User: How does a nanobody grip a surface where greasy side chains lie among acidic ones? The target is a predicted nucleic acid-binding protein with a PIN domain, from Cyanophyceae.

Target: MRVIIDTNILISAAVADGKPEKVINFIISHADYDWIVSQEILDEYREVLQRKKLKLRDTKKAEWLTLIENSTKLIEVNVNVDFTRDPKDAKFIALARVSEADFLITGDRDFEEMIELEQTVIILVSLFYDLFTGEGEYE

Starting nanobody: EVQLVESGGGLVQAGGSLRLFCAASGFITPAAMDAWLRQAPGKRREWVALILRGGHTYYADSVKDRFTISRDNAKNTVSLQMNSLKPEDTAIYFCARRESIGTFLWGQGTQVTVSS

Co-folded model of the target and the binder:
Amino acid sequence: MRVIIDTNILISAAVADGKPEKVINFIISHADYDWIVSQEILDEYREVLQRKKLKLRDTKKAEWLTLIENSTKLIEVNVNVDFTRDPKDAKFIALARVSEADFLITGDRDFEEMIELEQTVIILVSLFYDLFTGEGEYE
Amino acid sequence: EVQLVESGGGLVQAGGSLRLFCAASGFITPAAMDAWLRQAPGKRREWVALILRGGHTYYADSVKDRFTISRDNAKNTVSLQMNSLKPEDTAIYFCARRESIGTFLWGQGTQVTVSS
């Protein structure tokens, strides 16, 4: 399965133990899942992990930076997407269309509810955790 | 209110076949994703098959090449064909659906028991 991870999920995983961190660890530990990125997304990942306001210990920052370098698969994206709702989402939509990704994992309910892609399922990280990790409590 | 109802469970001998059905009741919208999950006694719930809006299908390694998920859009049903059943396939099987607009649905489950 090809999965795209919204940058806010990466931030949440890096700063706290929880479902975002468990979902990322699940994806990287299972050969059936490909964590795909574009160059723009990978550059954003690198930039956000180094933000001082996250207050990450140097060892934890280095672990996450190494993790994204070793665990992501780079996909070439040569198209521009005009996305008027939120321009920051355009890079994820572009990657999803070019790669025909199976999932785009987000914490943004508006993104999940308001955007429909032809091939890609936009899914909350909490729902992905509940369905695929076998550790979730579903209500 | 929309509900999912599973059917087709039962007792079968090892090497046998069963077909499970999942039907939605109420006002039905297109599915973004349909899935089958199972929970064996004393074990965690695990997903076994899924079908995405685009028609892509995926299977857990434990059921690959033995189980087939199918969707009938005309009847708004999802089925799971289970062939070459093993005692390890004994579980409660649940269907799940993510509708296009924010709604996530579960069935109540159907028991499958595979005897040796």

Model: It has to cover the nonpolar groups without stranding charges away from water or a partner. All structures and binding outcomes here come from computation, not measurement. Numbering runs sequentially along each chain rather than following an antibody scheme.

User: What does Y58E do in the nanobody's CDR2?

Model: It brings a large predicted loss. Binder Tyr58 lies against target Met1 and Asp102 and hydrogen-bonds to the latter. Glutamate still reaches Met1, but replaces that bond with a negative charge near Asp102, probably causing repulsion. The starting design remains the lead.

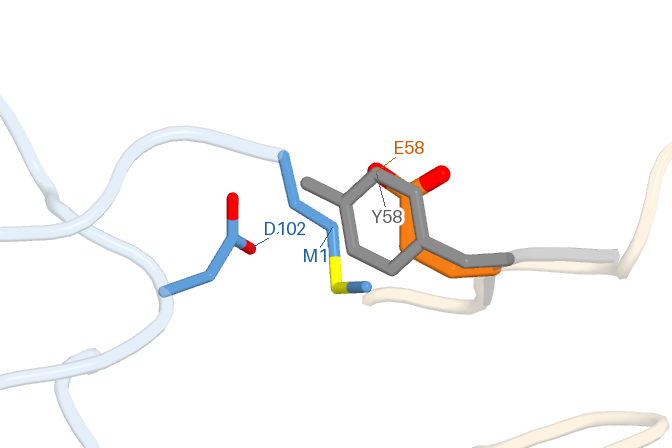
Y58E beside target Met1 and Asp102, with the old side chain gray, the new one orange and target residues blue. Here and below, any dashes link polar atoms that lie close in one sampled model; the discussion ignores those that don't recur across predictions.

User: And F104L, in CDR3?

Model: This variant is predicted to bind more tightly and becomes the current lead. Both phenylalanine and leucine rest against target Leu127 and Leu131, so the contacts don't explain the gain. The smaller, branched side chain may simply settle better against this helix.

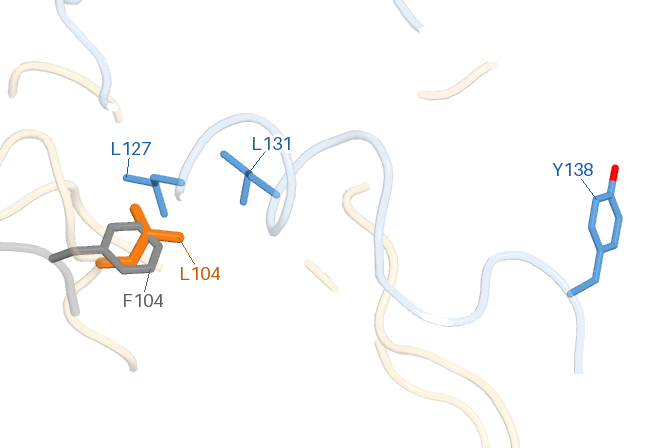
F104L with target Leu127, Leu131 and Tyr138.

User: With Leu104 in place, what about I101V in the same loop?

Model: Predicted affinity decreases, so isoleucine stays. Binder Ile101 nestles among target Arg109, Glu112, Ile122 and Leu124, and forms a backbone-to-backbone hydrogen bond with Leu124. Valine loses all of this and only grazes Glu113. Although it is just one carbon smaller, it apparently fails to hold the loop in place.

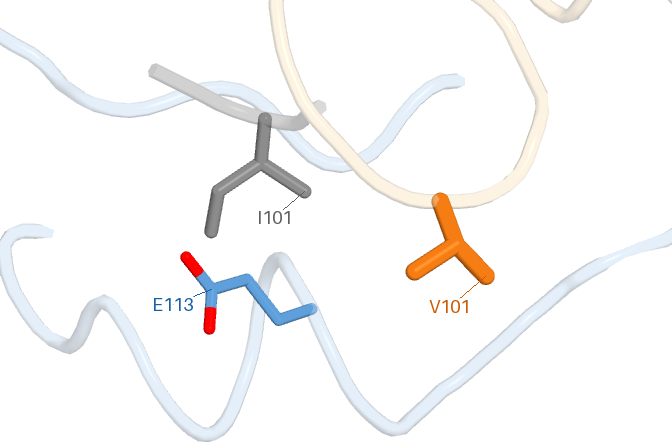
I101V near target Glu113, with the old binder laid onto the new pose.

User: How does A32L in CDR1 fare?

Model: It is predicted to be severely damaging and is dropped. Leucine, like alanine, only brushes target Val121, while binder His56 loses its hydrogen bond to target Asp102. The added bulk may disturb the neighboring loop without earning any packing.

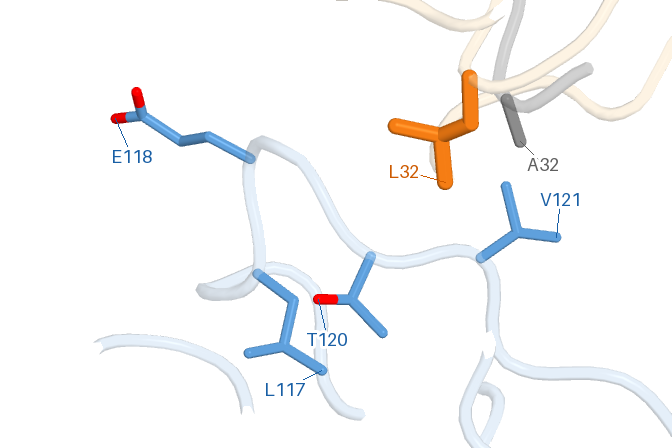
A32L with target Leu117, Glu118, Thr120 and Val121.

User: What happens with Y58S?

Model: The variant is predicted to bind more weakly than the current lead. Serine keeps contact with target Met1 but loses both the packing and the hydrogen bond with Asp102. Its hydroxyl presumably cannot reach as far as tyrosine's, so Tyr58 is retained.

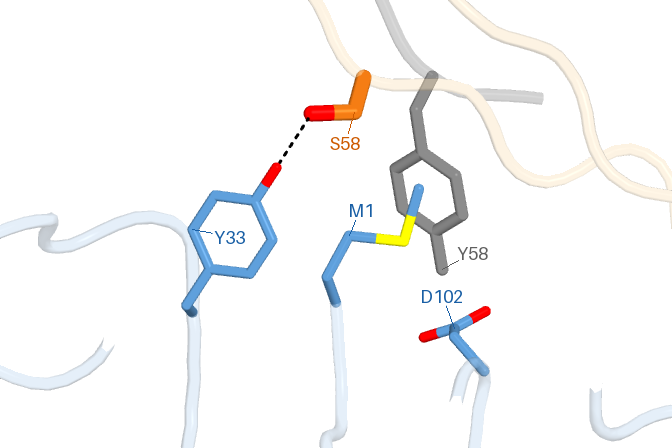
Y58S with target Met1, Tyr33 and Asp102.

User: And H56R, also in CDR2?

Model: That is a predicted gain, and it joins F104L in the current lead. Histidine offers a hydrogen bond to target Asp102. Arginine forms salt bridges with both Glu100 and Asp102 and hydrogen-bonds to the Glu100 backbone. Its reach and positive charge seem well matched to this acidic loop, even though binder Leu104 loses contact with target Leu131.

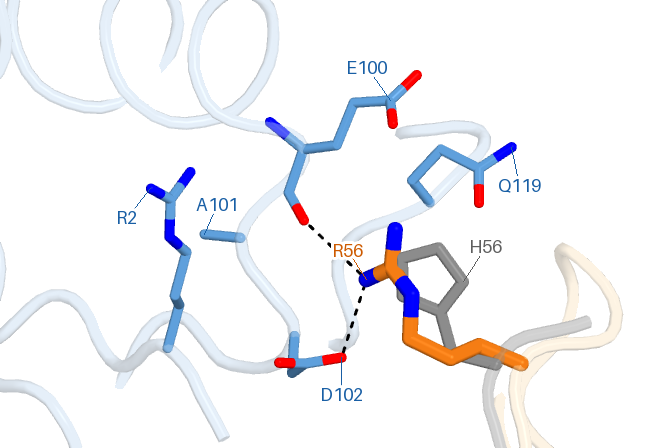
H56R with target Arg2, Glu100, Ala101, Asp102 and Gln119.

User: What does Y58E do now that Arg56 is nearby?

Model: It is predicted to be deleterious, though less drastically than before, and is not kept. Glutamate again touches target Met1 and trades the hydrogen bond with Asp102 for a like-charge encounter. Contacts shift elsewhere, including a new salt bridge between binder Arg53 and target Glu113, but apparently do not compensate.

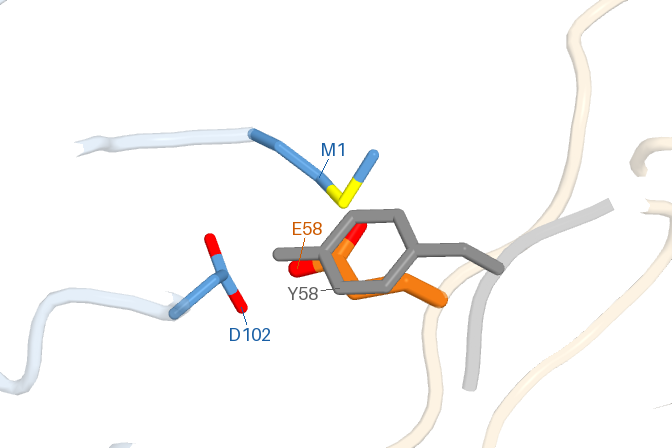
Y58E in the Arg56 background, with target Met1 and Asp102.

User: What about R98N in CDR3?

Model: It is predicted to be neutral, leaving the lead unchanged. Binder Arg98 leans on target Val121, whereas asparagine lightly touches Val121, Ile122, Ile123 and Leu127. Arg98 forms a salt bridge with target Glu112 in the starting design but not in the current lead, which may be why its charge is dispensable.

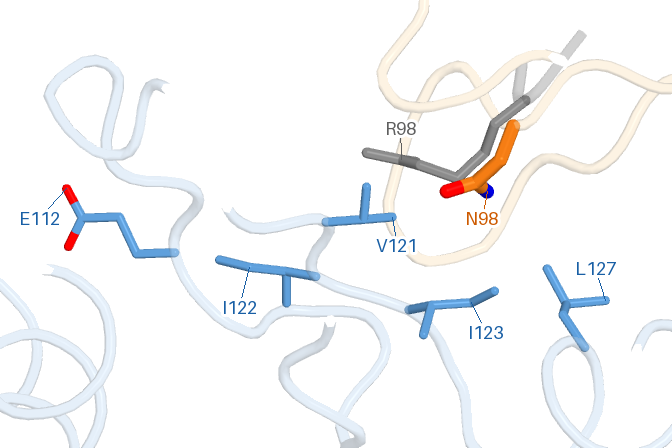
R98N with target Glu112, Val121, Ile122, Ile123 and Leu127.

User: How does L52S in CDR2 compare?

Model: Predicted affinity falls, and leucine stays. Binder Leu52 sits against target Asp102 and Val121. Serine gives up both for a hydrogen bond to Gln119, and binder Met33 takes over from Ala32 against Val121. One polar bond seems poor payment for the lost packing.

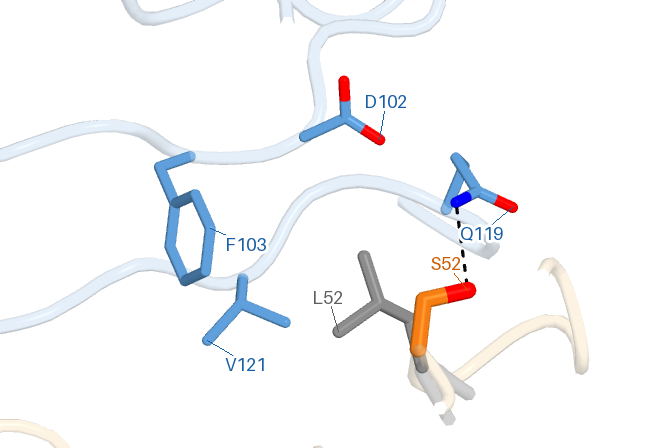
L52S with target Asp102, Phe103, Gln119 and Val121.

User: And R56L?

Model: The predicted loss is large, and the variant is set aside. Its docking is too uncertain for any new contacts to be described. Leucine cannot supply arginine's salt bridges to target Glu100 and Asp102 or histidine's hydrogen bond, which suggests that this position needs a polar partner for the acids.

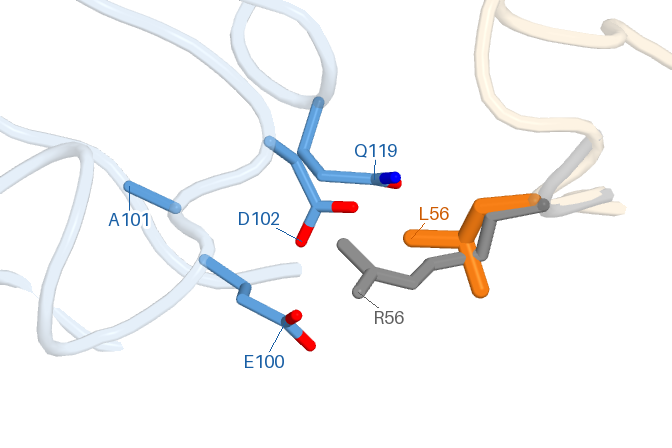
R56L with target Glu100, Ala101, Asp102 and Gln119, the variant laid onto the earlier design's pose.

User: What comes of G54Y in that loop?

Model: It is predicted to be tolerated, with no clear benefit, so the lead keeps glycine. Tyrosine turns glancing contact with target Glu118 and Gln119 into real packing. However, binder Ala32 leaves target Val121, and binder Arg53 loses its hydrogen bond to the target's Leu117 backbone. These changes may cancel out.

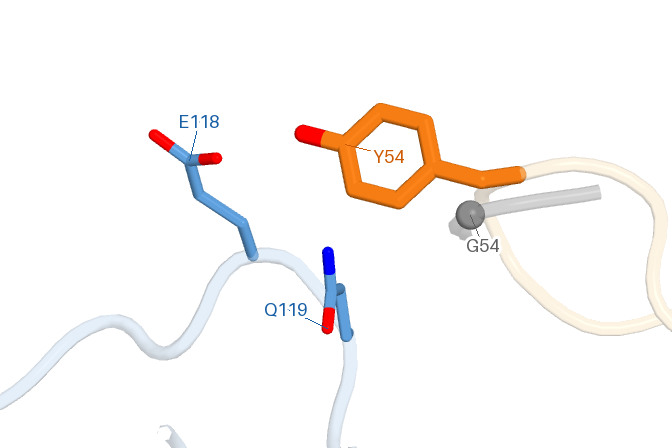
G54Y with target Glu118 and Gln119.

User: What about L52V?

Model: This variant is predicted to bind more weakly and is not carried forward. Valine keeps target Val121 and picks up Gln119, but no longer reaches Asp102. As with serine, binder Met33 replaces Ala32 against Val121. Being hydrophobic is apparently not enough without leucine's length.

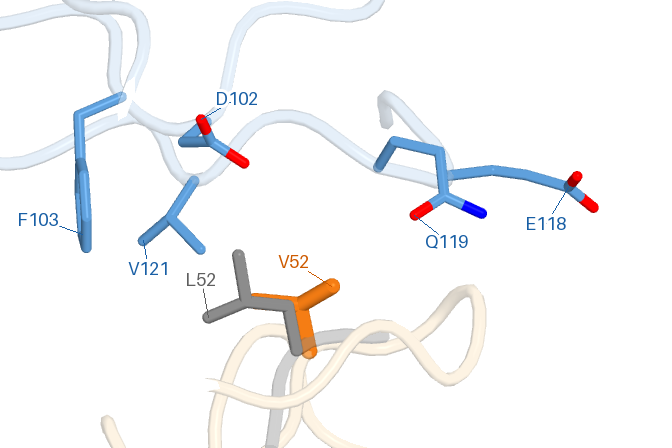
L52V with target Asp102, Phe103, Glu118, Gln119 and Val121.

User: And L52R?

Model: It too is a predicted loss, so Leu52 remains. Arginine preserves contact with target Asp102 and Val121 and adds a salt bridge to Asp102. Yet binder Ala32, Met33 and Leu37 part from target Val121, Leu131 and Tyr138, respectively. Arg56 already pairs with Asp102, so another cation may add little. All three replacements suggest that leucine's particular shape matters.

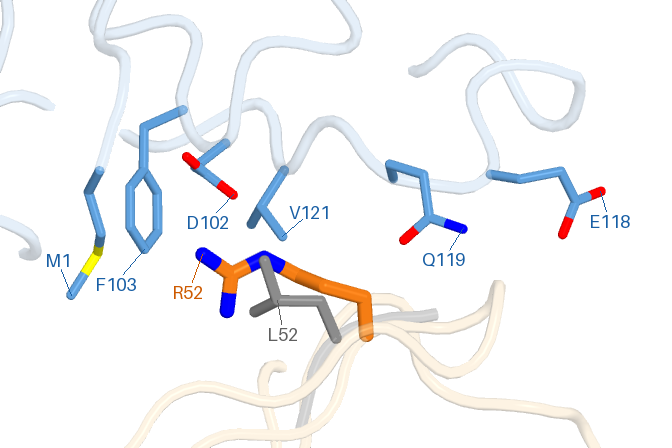
L52R with target Met1, Asp102, Phe103, Glu118, Gln119 and Val121.

User: How does A32L behave in the current lead?

Model: Predicted affinity decreases, less steeply than on the earlier background, and alanine stays. Here binder Ala32 fits against target Val121, which leucine merely skims. Binder Arg53 also loses its bond to the target's Leu117 backbone, and binder Ile101 slips off target Ile123. Crowding is again a plausible cause.

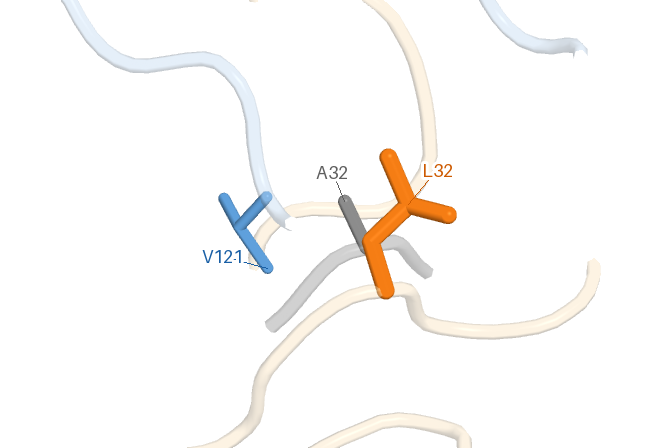
A32L in the Arg56 background, with target Val121.

User: What does A32Y do?

Model: It is predicted to be damaging, so the lead stands. Tyrosine makes only faint contact with target Glu116 and Val121, and binder Ile101 loses its backbone hydrogen bond with target Leu124. Framework Arg44 of the binder gains a salt bridge to target Glu135, seemingly too little to compensate. Both larger residues point to limited room at position 32.

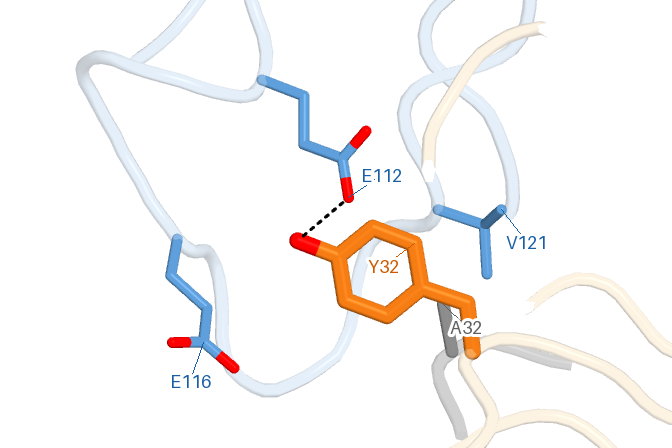
A32Y with target Glu112, Glu116 and Val121.

User: And G102S in the binder's CDR3?

Model: Predicted affinity is essentially unchanged, and glycine is kept. Glycine just brushes target Leu124 and Leu127, while serine rests on Leu124 and hydrogen-bonds to Arg109. The contacts don't explain why this brings no gain, though a hydrogen bond may only replace one made with water.

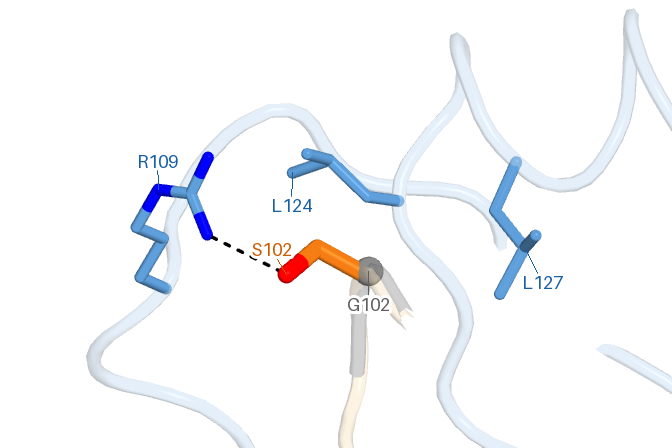
G102S with target Arg109, Leu124 and Leu127.

User: Which design is best overall?

Model: The one carrying F104L and H56R. It is predicted to bind far more tightly than the starting nanobody, and its interface is modelled with confidence.

Final nanobody: EVQLVESGGGLVQAGGSLRLFCAASGFITPAAMDAWLRQAPGKRREWVALILRGGRTYYADSVKDRFTISRDNAKNTVSLQMNSLKPEDTAIYFCARRESIGTLLWGQGTQVTVSS

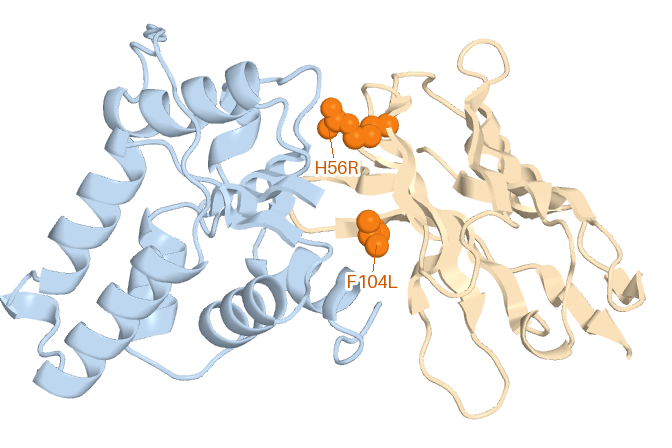
The final complex, with the target pale blue, the binder pale orange and the side chains that differ from the start as orange spheres.

User: So what does this target want from a binder?

Model: At the target's acidic Glu100 and Asp102, the predictions favor a long cation at binder position 56 and tyrosine, with its far-reaching hydroxyl, at 58. Around target Val121, they favor leucine at 52 and a small alanine at 32. In CDR3, they favor isoleucine at 101, where the backbone pairs with target Leu124, and leucine over phenylalanine at 104, against target Leu127.

Binder Met33, Leu37, Trp47, Leu50 and Trp106 cover a nonpolar patch of target Met1, Phe103, Leu131, Phe132 and Tyr138, and binder Arg53 pairs with target Glu116, though none of these is varied. Binder positions 54, 98 and 102 each accept the one alternative tried.

The predictions argue against an acid or a short side chain at 58, leucine at 56, bulk at 32, and shortening 52 or 101. They also discourage chasing an extra salt bridge or hydrogen bond at the expense of packing that already fits.